Designing a minibinder against a bacterial YCII-related domain-containing protein

The starting design is a helical minibinder of 81 residues that sets its first, second and fourth helices against a bacterial YCII-related domain-containing protein. Nothing here comes from an experiment: a model predicts every structure and every change in binding.

Target sequence: MYVAIFFQDLPGTAARRQAVVSEHRKYMEARSSQVLAAGATFTDDGKAVKGGSYVISVASMEEARAFVDNDPFTKAGLRAFVTIQPWIKAVFDGQFNIPTDDSPLYASSVA

Starting design: MSDDESEAELFDALAALSDEQRRALWDAMEEWFDSGGDPATDEEGDRAARDEFRGRFPEDEARELLRLYQRMRAVIAAANR

Binder helix 1 lies across the target's Leu10–Thr13 loop and reaches its Arg16, Ala76 and Gly77. Helix 2 runs from target Asp69 and Thr74 to the strand bearing Phe81, Val82 and Thr83. Helix 4 covers target Leu10, Pro11 and Ala80. Each variant mutates the current lead, initially this design, and is compared with it.

1. E30L replaces a helix 2 glutamate resting on target Phe81 and Thr83. The predicted call: better. Leu30 keeps both contacts, and its hydrocarbon side chain probably suits the aromatic ring and threonine methyl group better than a carboxylate does. This variant becomes the current lead.

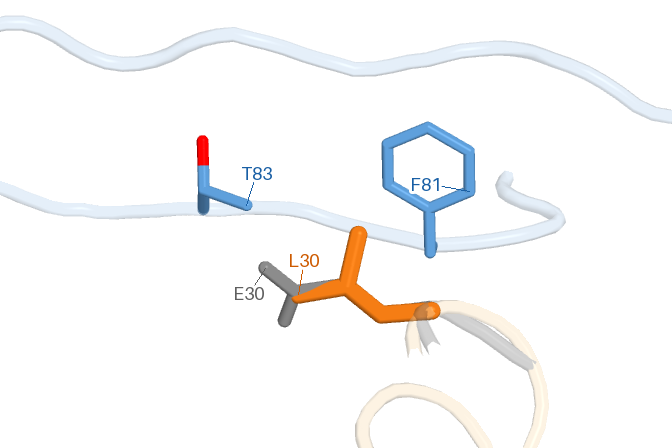
E30L beside target Phe81 and Thr83, with the old side chain gray, the new one orange and target residues blue. Only one of the repeated predictions is pictured each time, with dashes for its possible hydrogen bonds; the text goes by what most predictions agree on, which may be fewer bonds.

2. A16D alters a helix 1 alanine with no steady target contact. With it, the modelled binder may well bind far less avidly. No reliable pose emerges. Contacts do not explain this, though aspartate may destabilize the helix.

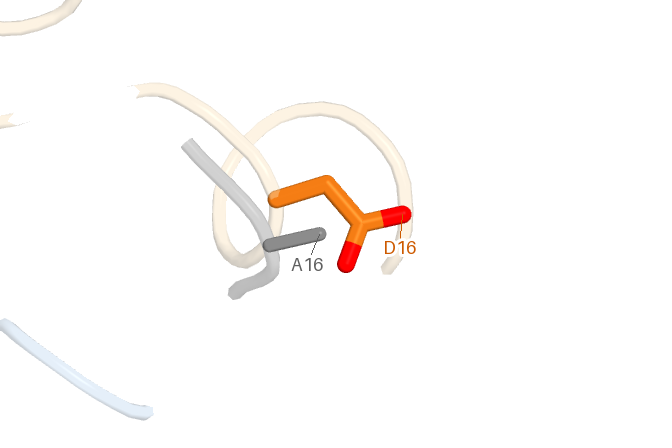
A16D, with no target residue near enough to draw.

3. L30N replaces the leucine on target Phe81 and Thr83. Given this mutation, the model expects greatly diminished binding. Asn30 touches only Phe81, suggesting that a polar amide covers this patch poorly.

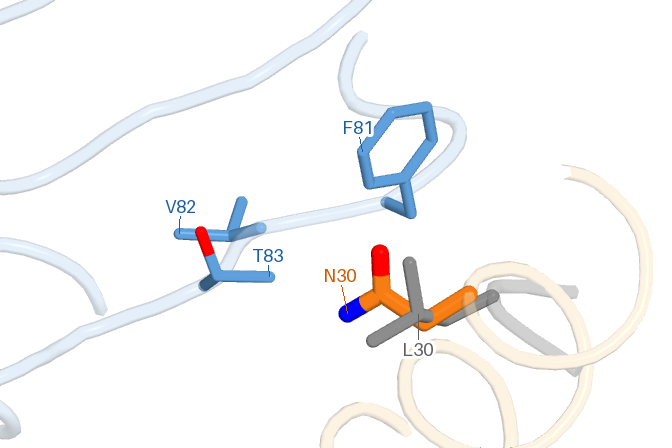
L30N beside target Phe81, Val82 and Thr83.

4. F11L+F33R changes two phenylalanines, one in helix 1 against target Leu10, Gly12 and Thr13, the other in helix 2 against target Gln8 and Phe81. The computed verdict: better. Leu11 meets target Thr13 and Arg16, while Arg33 stays on Phe81, joined by binder Met29. Repacking may explain the gain, but neither mutation is tested alone. Both enter the current lead.

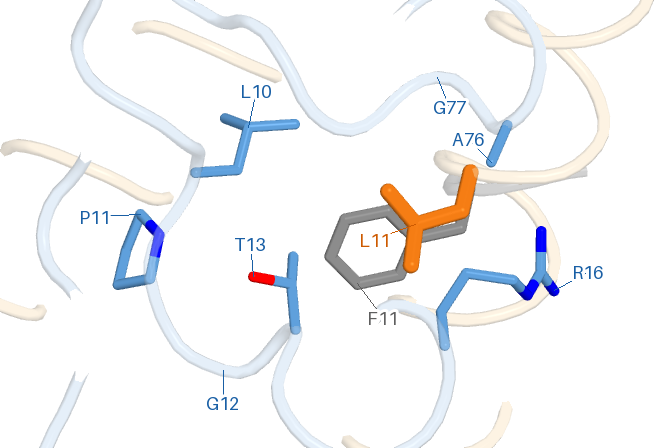
F11L beside target Leu10, Gly12, Thr13 and Arg16.

5. E7L+A8E+W26N+R71A spans three helices. In helix 1, Glu7 grazes target Pro11 and Gly12, and Ala8 grazes target Arg16. Trp26 in helix 2 covers target Val68, Thr74, Arg79 and Val82 and hydrogen-bonds to the Arg79 backbone, while Arg71 in helix 4 has no steady partner. With these mutations, the modelled binder may well bind more avidly. Leu7 rests on target Gly12 and Thr13, Glu8 forms a salt bridge with Arg16, Asn26 hydrogen-bonds to the Val82 backbone, and Ala71 remains uninvolved. Binder Arg22 also gains a hydrogen bond to the target's Thr74 backbone. Together, the new contacts plausibly outweigh the lost tryptophan packing. All four mutations join the current lead.

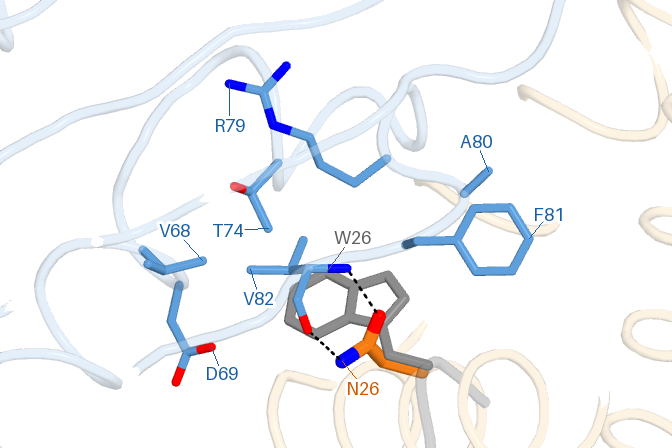
W26N beside target Val68, Thr74, Arg79 and Val82.

6. N26A+M29R replaces the helix 2 asparagine bonded to target Val82 and the methionine on target Phe81. Given this pair, the model expects much weaker binding. Ala26 loses contact, and Arg29 only brushes target Ala80 and Phe81. Binder Arg22 loses its backbone bond and Leu30 leaves Phe81. Either the missing amide or the added charge could be responsible.

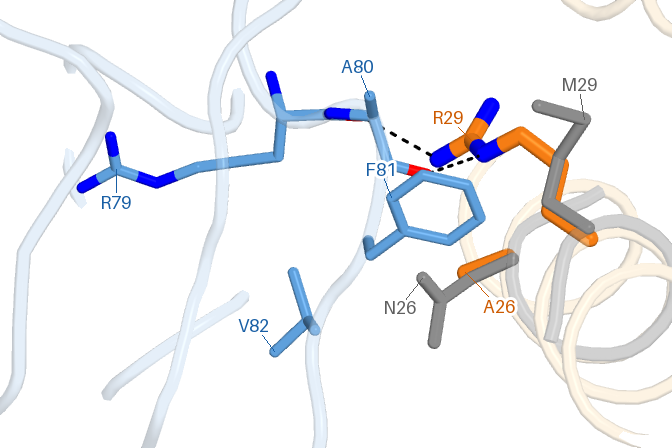
N26A+M29R beside target Arg79 through Val82.

7. L14S+A15M+R22N+M72F changes binder Leu14 on target Gly77, Ala15 on target Ala76, Arg22 bonded to target Thr74, and Met72 on target Leu10 and Ala80. The predicted call: far worse. The binder cannot be placed with confidence. Lost contacts or crowding by larger side chains may contribute, but their effects cannot be separated.

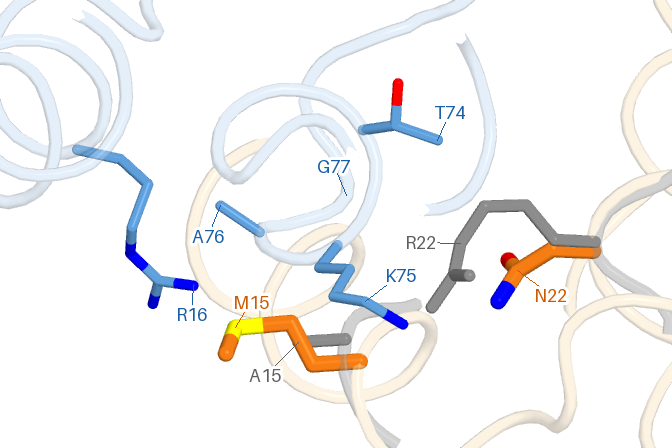
A15M+R22N laid onto the current lead's pose, near target Thr74, Ala76 and Gly77.

8. D3E+Y69F makes conservative changes in helices 1 and 4, where neither residue steadily touches the target. With both, the modelled binder may well bind much as before. The replacements also stay off the interface, which probably explains the tolerance. Neither is kept.

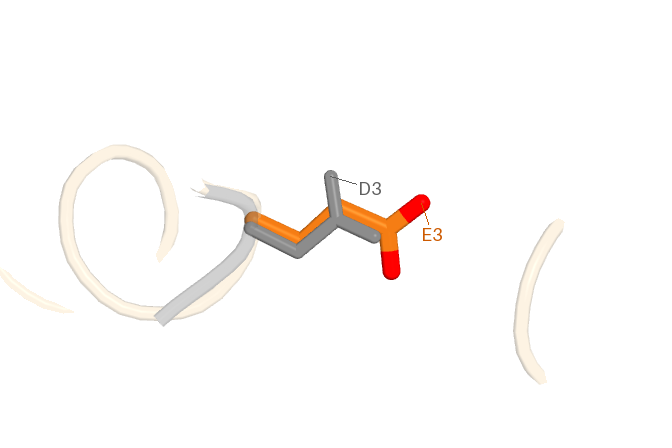
D3E, with no target residue near enough to draw.

9. G55R replaces a helix 3 glycine outside the interface. Given G55R, the model expects essentially unaltered binding. Arg55 finds no target partner, and binder Arg23 approaches the like-charged target Arg65 at no evident cost. The current lead stands.

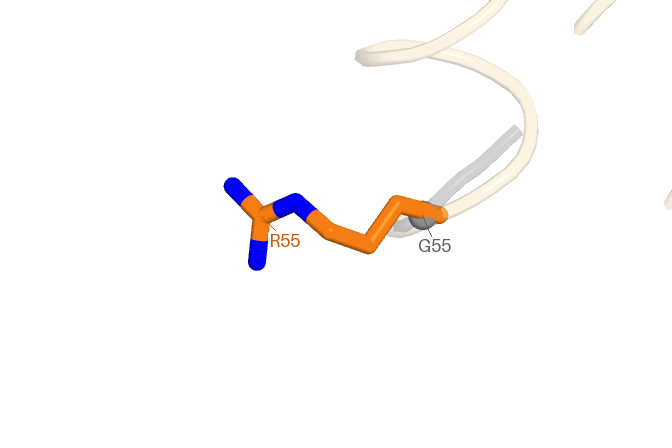
G55R, with no target residue near enough to draw.

10. S18T+V75Q changes a loop serine without steady target contact and a helix 4 valine on target Leu10 and Pro11. The computed verdict: no real difference. Thr18 remains uninvolved, while Gln75 touches Leu10 and hydrogen-bonds to the Pro11 backbone, perhaps an even exchange for nonpolar packing. The pair is not kept.

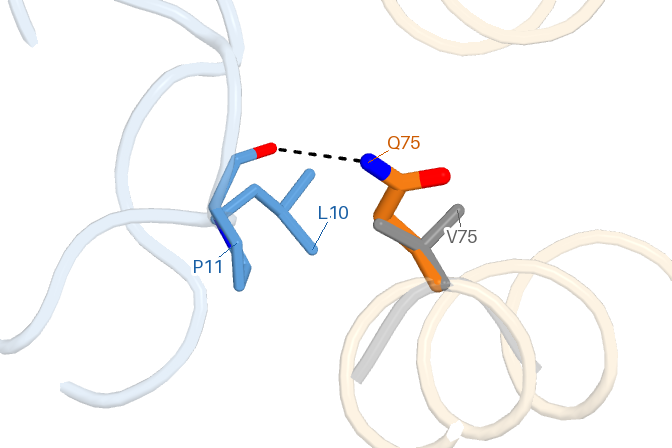
V75Q beside target Leu10 and Pro11.

11. N26F+M72E replaces the asparagine bonded to target Val82 and the helix 4 methionine on target Leu10 and Ala80. With these, the modelled binder may well bind far less avidly. No dependable pose results. Phenylalanine cannot make the amide's hydrogen bond, and glutamate brings charge to a nonpolar patch, so either could be costly.

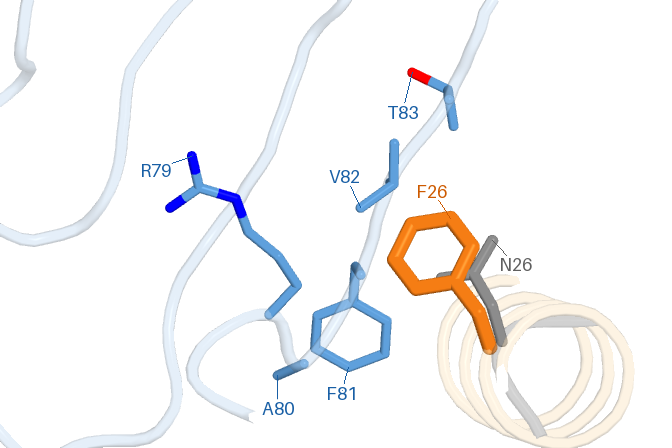
N26F laid onto the current lead's pose, near target Arg79 through Thr83.

12. D12A+L14D+R33D+A79G alters binder Asp12, salt-bridged to target Arg16, along with the residues lying on target Gly77, Phe81 and Pro11, respectively. Given all four, the model expects sharply diminished binding. The binder's placement becomes uncertain. Possible causes include the missing salt bridge, carboxylates at packing sites and a helix loosened by glycine.

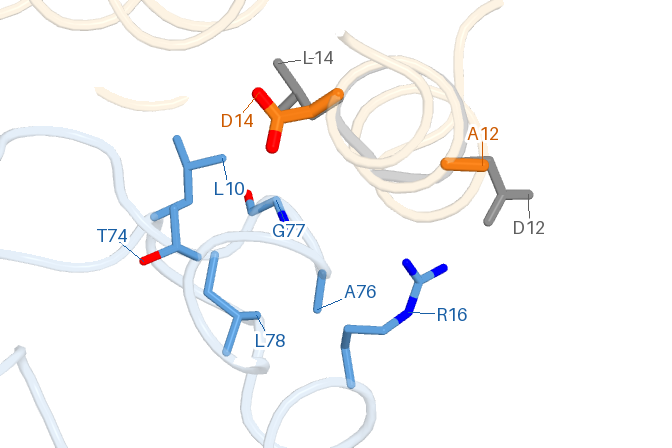
D12A+L14D laid onto the current lead's pose, near target Leu10, Arg16 and Gly77.

13. M29Y replaces the helix 2 methionine on target Phe81. The predicted call: far worse. Tyr29 still touches Phe81, but binder Leu7, Leu14 and Asp19 lose contacts with target Thr13, Gly77 and Lys75, respectively. The rigid ring may shift the whole binder, whereas flexible methionine can adapt.

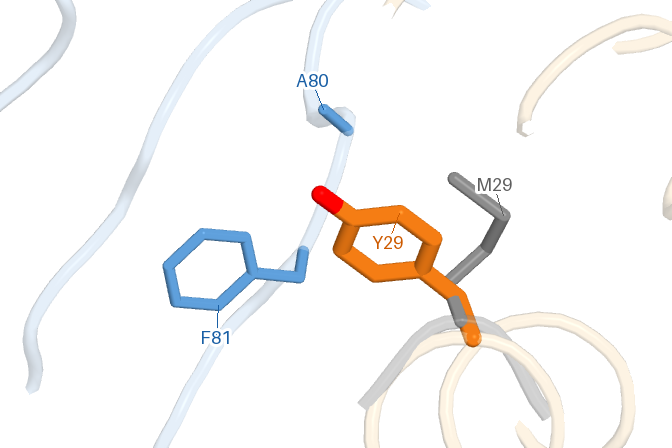
M29Y beside target Ala80 and Phe81.

14. R56H changes a helix 3 arginine with no lasting target contact. With it, the modelled binder may well bind about as before. His56 makes no contact either, consistent with this helix lying outside the interface. The current lead is retained.

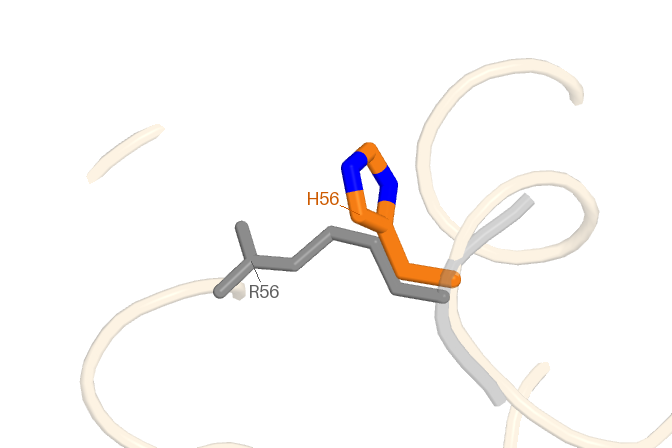
R56H, with no target residue near enough to draw.

15. L14E+D19E replaces the helix 1 leucine on target Gly77 and a helix 2 aspartate that pairs with target Lys75 beside the like-charged target Asp69. Given both, the model expects much poorer binding. No convincing pose is found. Every variant with a polar residue at binder position 14 fares badly, suggesting a need for nonpolar packing, although none isolates that change.

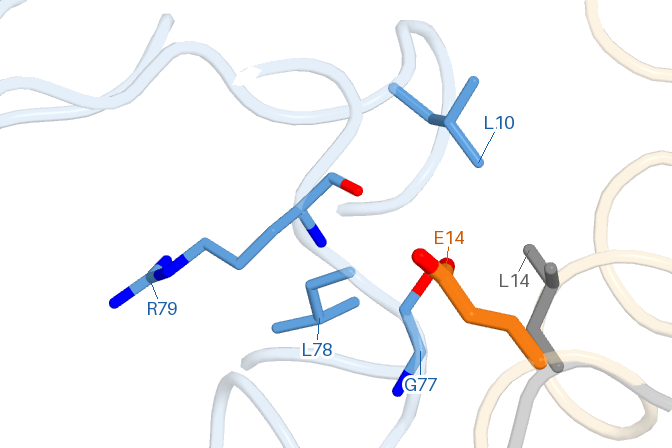
L14E laid onto the current lead's pose, near target Leu10, Gly77 and Leu78.

16. L11I+D12S+A15G+M72F changes binder Leu11 on target Thr13 and Arg16, Asp12 paired with that arginine, Ala15 on target Ala76, and Met72 on target Leu10 and Ala80. The computed verdict: far worse. The pose is again unreliable. All three helix 1 replacements favor helices less, and Phe72 may crowd its site, but no single cause is established.

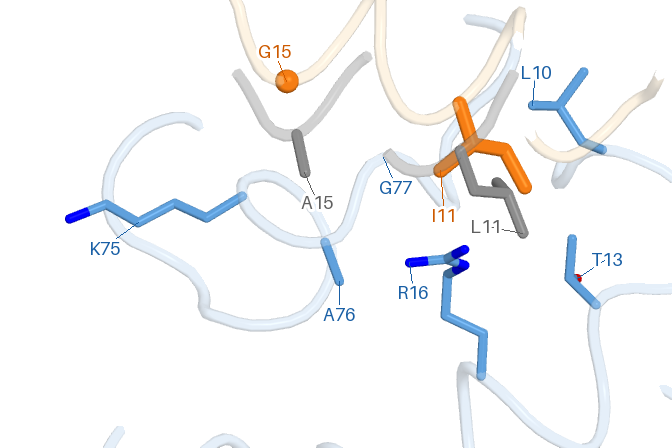
L11I+A15G near target Thr13, Arg16 and Ala76.

17. L30F enlarges the helix 2 leucine on target Phe81 and Thr83. With it, the modelled binder may well bind far less avidly. Phe30 retains only Thr83, and binder Asp19 and Arg23 lose salt bridges to target Lys75 and Glu62. Since glutamate and asparagine also trail leucine, this site appears to select for both size and nonpolar character.

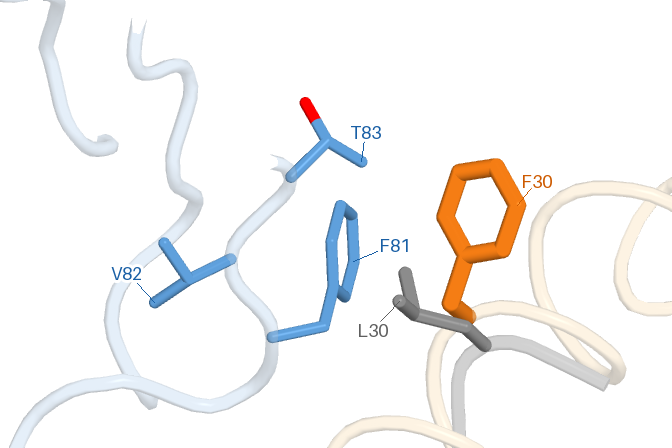
L30F beside target Phe81, Val82 and Thr83.

The best design overall is variant 5, carrying E7L+A8E+F11L+W26N+E30L+F33R+R71A. Its interface is modelled with confidence, and it is predicted to bind far better than the starting design.

Final design: MSDDESLEELLDALAALSDEQRRALNDAMLEWRDSGGDPATDEEGDRAARDEFRGRFPEDEARELLRLYQAMRAVIAAANR

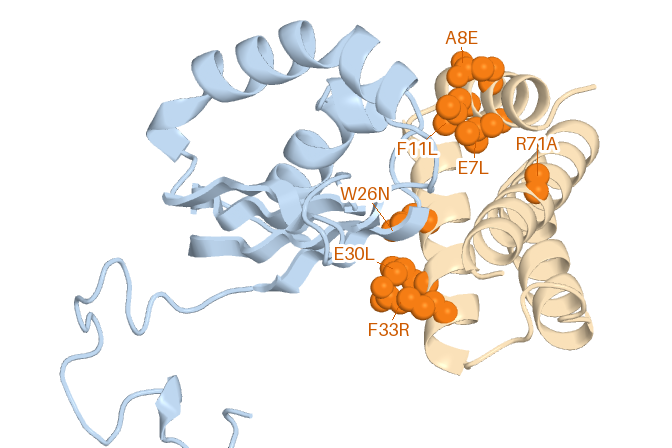
The final complex, with the target pale blue, the binder pale orange and side chains that differ from the start as orange spheres.

Along the target's strand, the predictions favor aliphatic packing around Phe81, supplied by binder Met29 and Leu30, with Trp32 and Arg33 alongside. They also favor polar side chains that reach the target's backbone: binder Asn26 to Val82 and Arg22 to Thr74. In helix 1, the preferred design offers acidic Glu8 and Asp12 to target Arg16, leucines at 7, 11 and 14 to the target's loops, and small Ala15 to target Ala76. Binder Asp19 and Arg23 add salt bridges, while Met72 covers target Leu10 and Ala80.

Among these positions, only 29 and 30 are tested singly. There the predictions disfavor tyrosine at 29 and polar or aromatic replacements at 30. They also disfavor aspartate at binder position 16 and, less certainly, polar residues at 14, loss of the amide at 26, and charge or a ring at 72. The changes tried in helix 3 bring no predicted gain.